A tryptophan on a β-strand, followed closely by an alanine, a glycine and an aspartate, marked the site on the outer membrane protein assembly factor BamE from Microcystis against which a series of nanobody variants was compared.

The target sequence: MREEILGELKLDLSAQQVIQLLGNPTQKGQVEFWAGDALYHQYWYYPNQGITLSMASETEKGQQNIAFIKLVSPSTLPTKRGITIGSSIEEVSLAYAKEKDQEMSIPDQTFVAGSIYGGLIFTFDQGRVIEIFLGAAAE

The starting nanobody: QLQLVESGGGLVQAGGSMRLSCAASRNISRDPVGWHRQAPGKQRELVAKIEGTSTYYADSVKGRFTISRDNTKNTVYLQMNSLKVEDTAVYYCAAALYRRGAYYWGQGTQVTVSS

Predicted structure:
Amino acid sequence: MREEILGELKLDLSAQQVIQLLGNPTQKGQVEFWAGDALYHQYWYYPNQGITLSMASETEKGQQNIAFIKLVSPSTLPTKRGITIGSSIEEVSLAYAKEKDQEMSIPDQTFVAGSIYGGLIFTFDQGRVIEIFLGAAAE
Amino acid sequence: QLQLVESGGGLVQAGGSMRLSCAASRNISRDPVGWHRQAPGKQRELVAKIEGTSTYYADSVKGRFTISRDNTKNTVYLQMNSLKVEDTAVYYCAAALYRRGAYYWGQGTQVTVSS
């Protein structure tokens, strides 16, 4: 699951690469130190594309890279295996059956696909994907 | 809400060893976890962190401290060997839960190294 992509987005893309792909974000959040990973995080919001990124850096003003990605409507970005916002539960299950985390997945609500180093999480409403998350996933 | 509870602290003689535990109320096997410490009159500093299989150690503890995790117990450990009086501090664990967009601290555990 480390190889997963959402359209052309993947974990660890640099801020420059993100700007080349998506342009400047509509809004940037504040830079905040997160004690858990000891990184400085800043949200980049692309609401017209349904994309939120956390951009993380080693220092407050250092080089930023994608730490995690969240997609919601109106995103059309597909996962590597073709799942998008609006895909059905059945489509997700067929595409990611071998990677399903049985313990962390909740029928009809959340499908967790991934390894201990990162993962892909689908959230459903009325049988359809309403959120796709790529990053270090835990619940 | 995630709860983190540190344990294993106490009094130890210089040169001794001690293992701290950070028990999580939920599965954190995929989340970054860091150990920080705060000595009296000093700022809290990162001591070690674990992200997947990658680890980081502050220079002052390299070769003496080891961070690890046991995913079956939702617990992260800090093994501290060759302890020095300078290691005396309150030790805190913290976890970053990316899906929730948040990070969480534990309450801390006191480590006191006597000469």

All structures and binding changes described here were predicted by computation, not observed in experiments. Residues are numbered sequentially along each chain, without an antibody numbering scheme. Each round edited the template, meaning the best nanobody so far.

Round 1 made I28V+D31N in CDR1, where Ile28 grazed target Ala138 and Asp31 lay lightly against target Ala136, Ala137 and Ala138. The pair was expected to hurt binding badly. No reliable bound arrangement emerged, and such faint original contacts did not explain the loss.

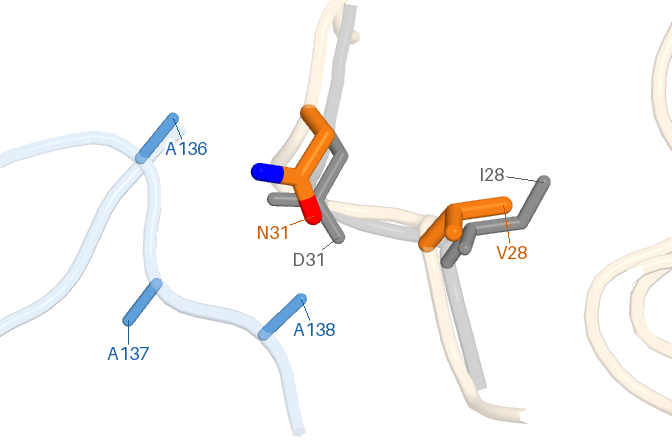
I28V+D31N laid onto the template's pose near target Ala136, Ala137 and Ala138, with old side chains in gray, new ones in orange and target residues in blue. Here and below, any dashes link polar atoms that lie close in one sampled model; only those that persist from model to model count as bonds in the text.

Round 2 tried K49W+G101Y. In CDR2, Lys49 rested on target Asp37 and hydrogen-bonded to its backbone, while Gly101 in CDR3 brushed target Trp34 and Tyr43. These edits were expected to hurt severely, and the variant could not be placed with confidence. Losing the lysine's hydrogen bond or crowding either position with a large ring could have been responsible.

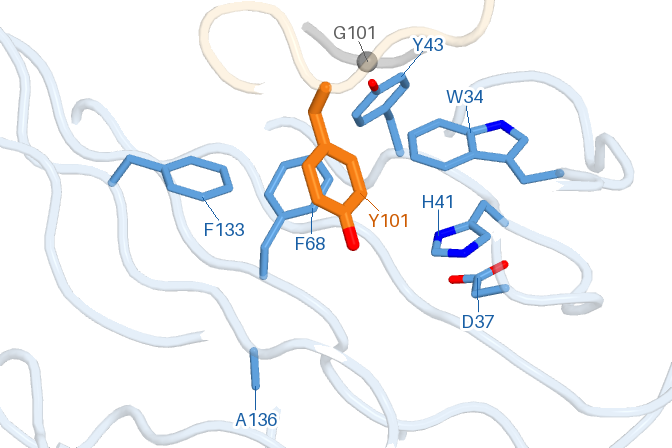
G101Y with target Trp34, Asp37, His41 and Tyr43 among the surrounding residues.

In round 3, D31L alone replaced the aspartate that skirted target Ala136 to Ala138. It was expected to hurt greatly, and the binding mode became uncertain. Since Asp31 had so little contact with the target, its carboxylate may have served mainly to hold CDR1 in shape.

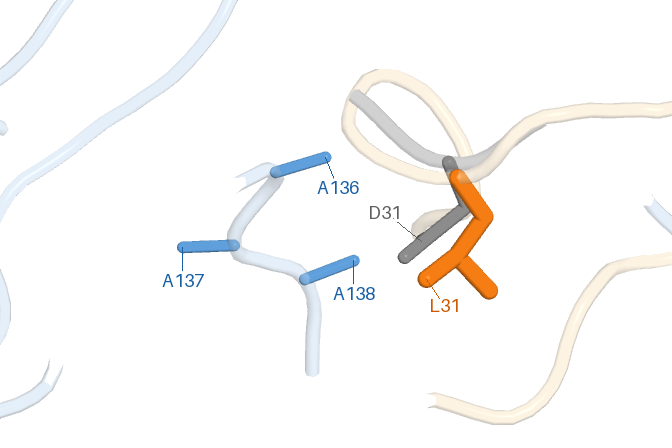
D31L laid onto the template's pose beside target Ala136, Ala137 and Ala138.

R30K+D31I, in round 4, changed the same aspartate together with Arg30, which formed a salt bridge with target Asp101 and leaned on target Ala137. The combination was expected to hurt badly and gave no dependable complex. Lysine preserved the positive charge, so suspicion fell more naturally on the loss of Asp31.

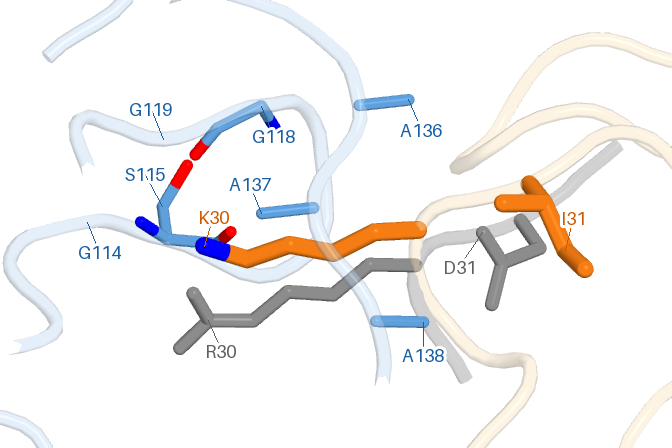
R30K+D31I laid onto the template's pose, with target Gly114, Ser115 and Ala136 to Ala138.

Round 5 introduced P32T+K49H. Binder Pro32 and Lys49 both lay against target Asp37, the lysine also bonding to its backbone. Replacing them was expected to hurt by a wide margin. The nanobody found no convincing position, perhaps because threonine lacked proline's rigidity, or because histidine lacked lysine's reach and steady charge.

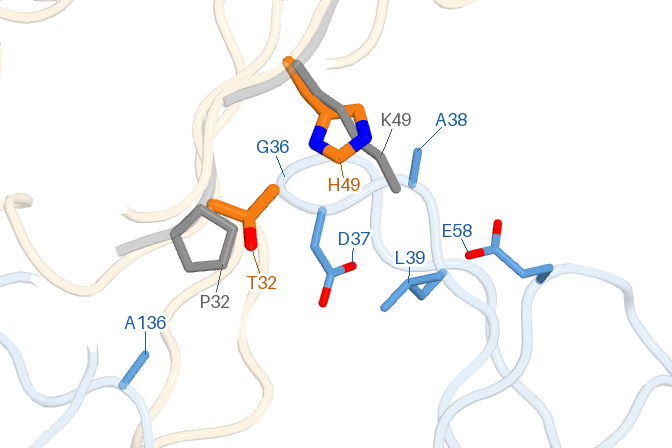
P32T+K49H laid onto the template's pose near target Gly36, Asp37, Ala38 and Glu58.

Round 6 made Y98A in CDR3. Tyr98 sat among target Trp34, Asp37, His41, Ala67, Phe68, Phe133 and Ala136, and hydrogen-bonded to that aspartate. The edit was expected to hurt severely, leaving no trustworthy model of the complex. A methyl group presumably could neither fill this largely aromatic pocket nor satisfy its polar edge.

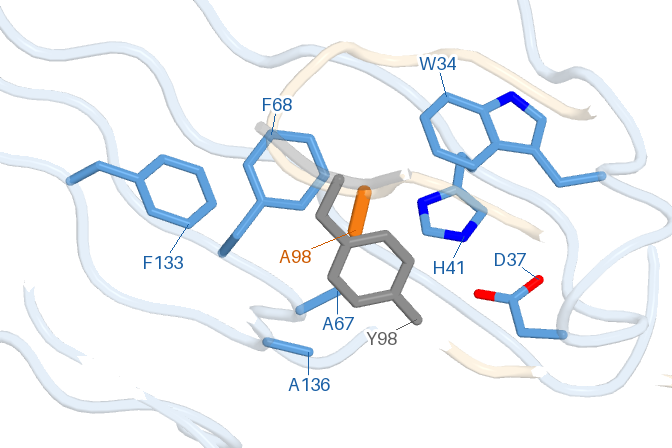
Y98A laid onto the template's pose among target Trp34, Asp37, His41, Phe68 and Phe133.

Round 7 combined T53W+R99Y. Thr53 in CDR2 touched target Tyr117, while Arg99 in CDR3 lay across target Ile121 and Phe133 and hydrogen-bonded to target Thr123. Together the edits were expected to help, and the variant became the template. Trp53 now rested against target Glu139, and Tyr99 kept the arginine's partners. A phenol ring plausibly suited that hydrophobic patch better than a charged group while still offering a hydrogen bond, although the gain could have come from either edit.

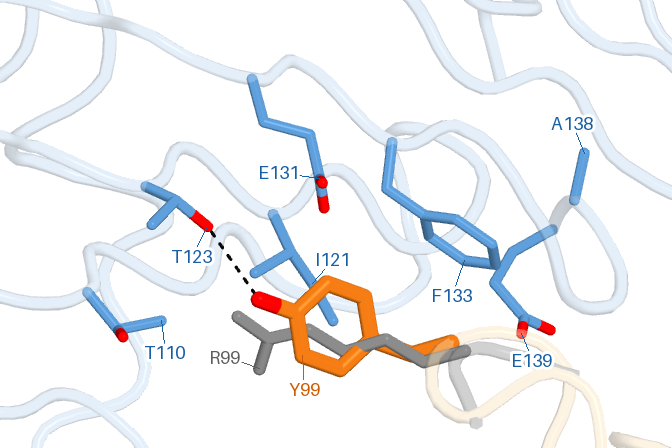
R99Y with target Ile121, Thr123, Glu131 and Phe133.

In round 8, N27D altered a CDR1 asparagine that just reached target Glu103 and Met104. This was expected to hurt greatly. The new carboxylate sat close to target Glu103, while binder Lys49 lost its packing against target Asp37 and binder Tyr99 its hydrogen bond to target Thr123. Asparagine and aspartate are nearly identical in shape, so charge repulsion was the likely cause.

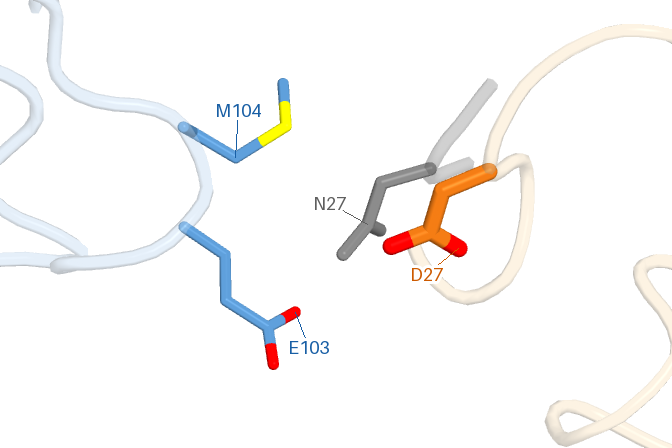
N27D beside target Glu103 and Met104.

Round 9 tested G34R+A102Y. Binder Gly34 in CDR1 made a backbone-to-backbone hydrogen bond with target Gly36, and Ala102 in CDR3 skimmed target Trp34. The pair was expected to hurt badly. The nanobody docked differently, with Arg34 forming a salt bridge to target Glu131 and Tyr102 lying on target Met104, Ile116, Ile121 and Ala137. The added bulk probably prevented the original close approach, and the new contacts apparently did not compensate.

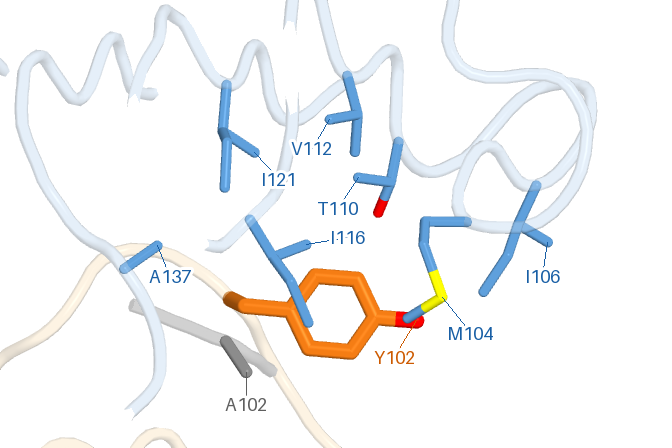
A102Y, with the old binder laid onto the new pose, near target Met104, Ile116, Ile121 and Ala137.

Round 10 brought E51R+Y56K to CDR2. Glu51 had marginal contact with target Ala136 and Ala137, and Tyr56 had no consistent partner. These edits were expected to help, and both were carried forward. Arg51 settled against target Ala137, and Lys56 formed a salt bridge with target Glu58. Binder Lys49 also paired with that glutamate, giving up its packing against target Asp37. A more positive CDR2 seemed to complement this acidic surface, though the share of each edit remained unknown.

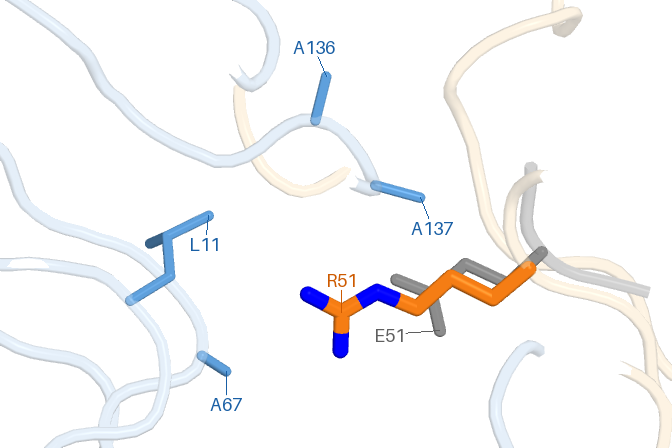
E51R with target Leu11, Ala67, Ala136 and Ala137.

P32V, in round 11, replaced only the CDR1 proline that lay against target Asp37. It was expected to hurt severely, and no reliable placement remained. Valine is similarly small and nonpolar, so proline's ring and its restraint on the backbone probably mattered, a reading that also fitted the earlier threonine variant.

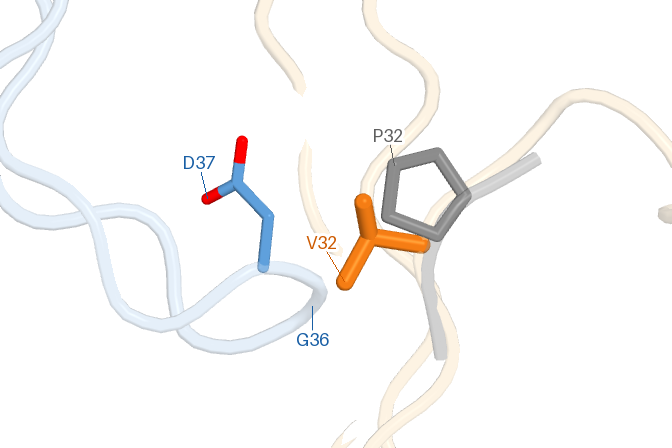
P32V laid onto the template's pose next to target Gly36 and Asp37.

Round 12 made Y99I+G101N in CDR3. Tyr99 covered target Ile121 and Phe133 and bonded to target Thr123, while Gly101 lightly touched target Trp34 and Tyr43. The edits were expected to hurt greatly, and the bound geometry was left in doubt. Isoleucine could not supply the side-chain hydrogen bond that arginine and tyrosine had made. Alternatively, the loop may have needed glycine's flexibility, which round 2 had also removed.

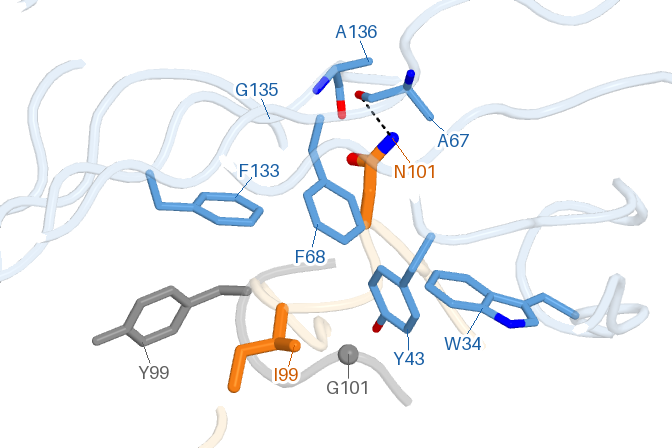
Y99I+G101N with target Trp34, Tyr43, Phe68 and Phe133.

In round 13, Y103D changed a CDR3 tyrosine that rested on target Trp34 and Ala35. The edit was expected to help, and it joined the template. Asp103 retained those contacts and added hydrogen bonds to the backbone of target Ala35 and Gly36, while binder Ala96 traded contact with target Asp37 for target Trp34. A short carboxylate readily accepts hydrogen bonds from backbone amides, which probably outweighed the loss of the ring.

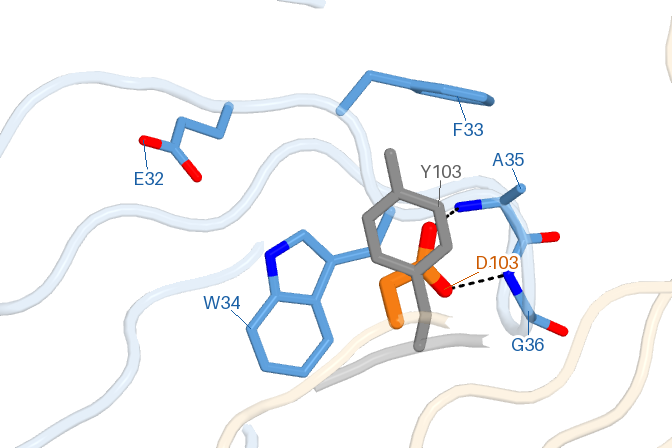
Y103D alongside target Phe33, Trp34, Ala35 and Gly36.

Round 14 tried R30K alone, where Arg30 paired with target Asp101 and touched target Ala136. It was expected to make little difference, and the template kept arginine. Lys30 preserved the salt bridge without the alanine contact, suggesting that either positive side chain would serve and that D31I lay behind the result of round 4.

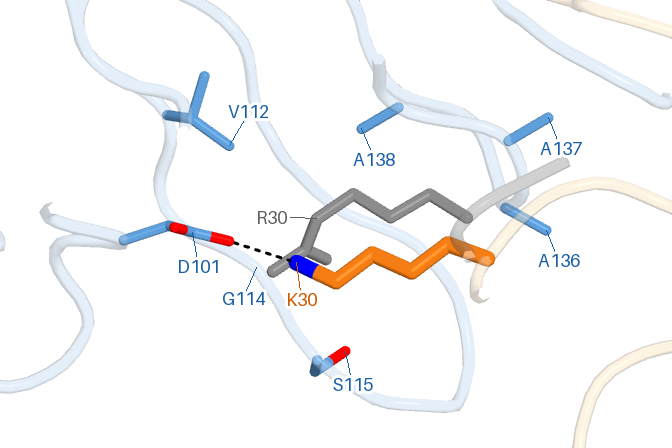
R30K with target Asp101, Ser115 and Ala136 to Ala138.

Round 15 made A96T at a CDR3 alanine tucked against target Trp34 and Gly36. This was expected to hurt, though less drastically than the earlier setbacks. Thr96 kept those contacts and hydrogen-bonded to the backbone of target Gly36 and Asp37. Binder Arg30 gained contact with target Ala138, but binder Tyr98 lost target Phe133. The branched side chain may have nudged CDR3 out of its best fit, costing more than the new bonds returned.

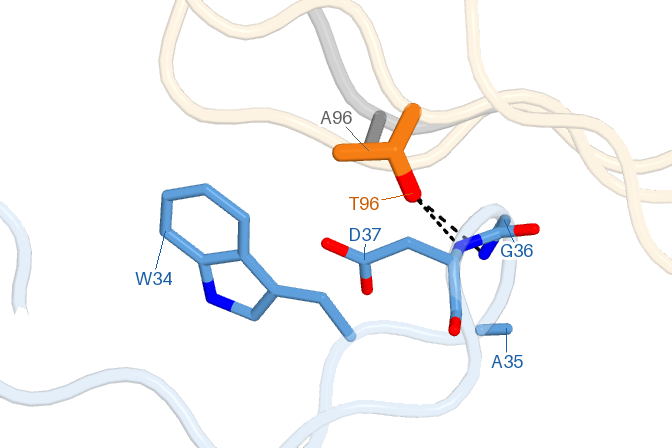
A96T against target Trp34, Ala35, Gly36 and Asp37.

Round 16 introduced R30N+Y98W. Arg30 held its salt bridge to target Asp101 and touched target Ala136, while Tyr98 occupied the aromatic pocket and bonded to target Asp37. The pair was expected to hurt badly. Asn30 only grazed target Asp101 and Ser115. Trp98 kept the hydrogen bond and most pocket contacts but exchanged target Phe133 for Gly135, and binder Ala96 regained target Asp37. The missing salt bridge, the altered fit of the larger ring, or both could have accounted for the loss.

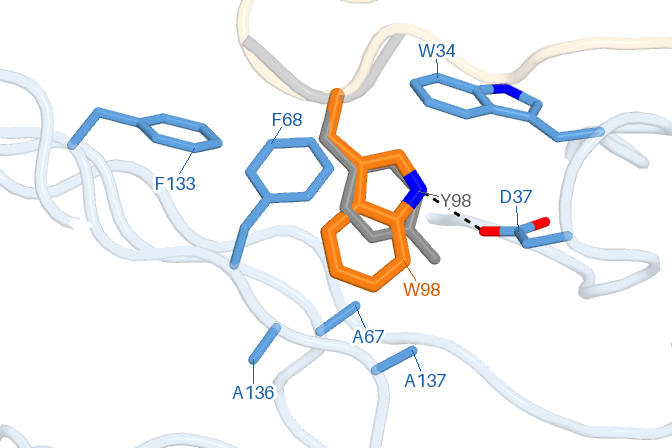
Y98W among target Trp34, Asp37, Ala67, Phe68 and Phe133.

The best design overall was the template from round 13, carrying E51R+T53W+Y56K+R99Y+Y103D. Its interface was modelled with confidence, and it was predicted to bind far better than the starting nanobody.

Its sequence: QLQLVESGGGLVQAGGSMRLSCAASRNISRDPVGWHRQAPGKQRELVAKIRGWSTKYADSVKGRFTISRDNTKNTVYLQMNSLKVEDTAVYYCAAALYYRGADYWGQGTQVTVSS

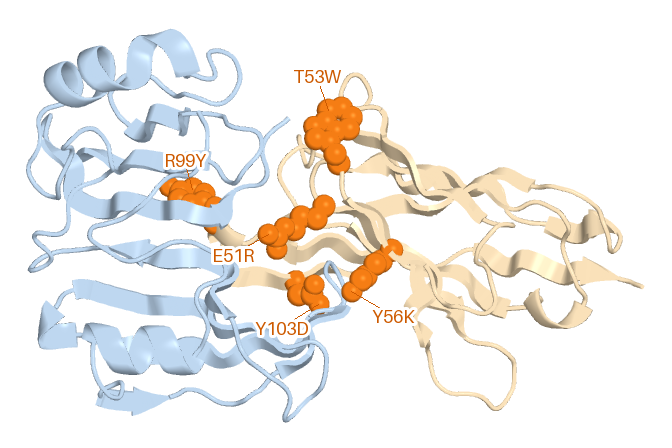
The whole final complex, with the target in pale blue, the binder in pale orange and the side chains of E51R+T53W+Y56K+R99Y+Y103D as orange spheres.

The predictions favored a binder that fitted closely around target Trp34 to Asp37 and hydrogen-bonded to that backbone. On the nanobody this meant the main chain of Val33 and Gly34, a rigid Pro32, a small Ala96 and a hydrogen-bond acceptor at Asp103, supported by framework His36 and Trp105. Binder Tyr98 filled the adjoining aromatic pocket, and position 99 appeared to suit a side chain that could cover target Ile121 and Phe133 while bonding to target Thr123.

Around this core, the predictions favored positive charge facing the target's acids: arginine or lysine at binder position 30 for target Asp101, and lysines at 49 and 56 for target Glu58. They argued against a negative charge at binder position 27, against replacing Asp31 or Pro32, and against shrinking Tyr98 or enlarging Ala96. Binder Gly34 and Gly101 also seemed best left alone, although that evidence came only from paired edits.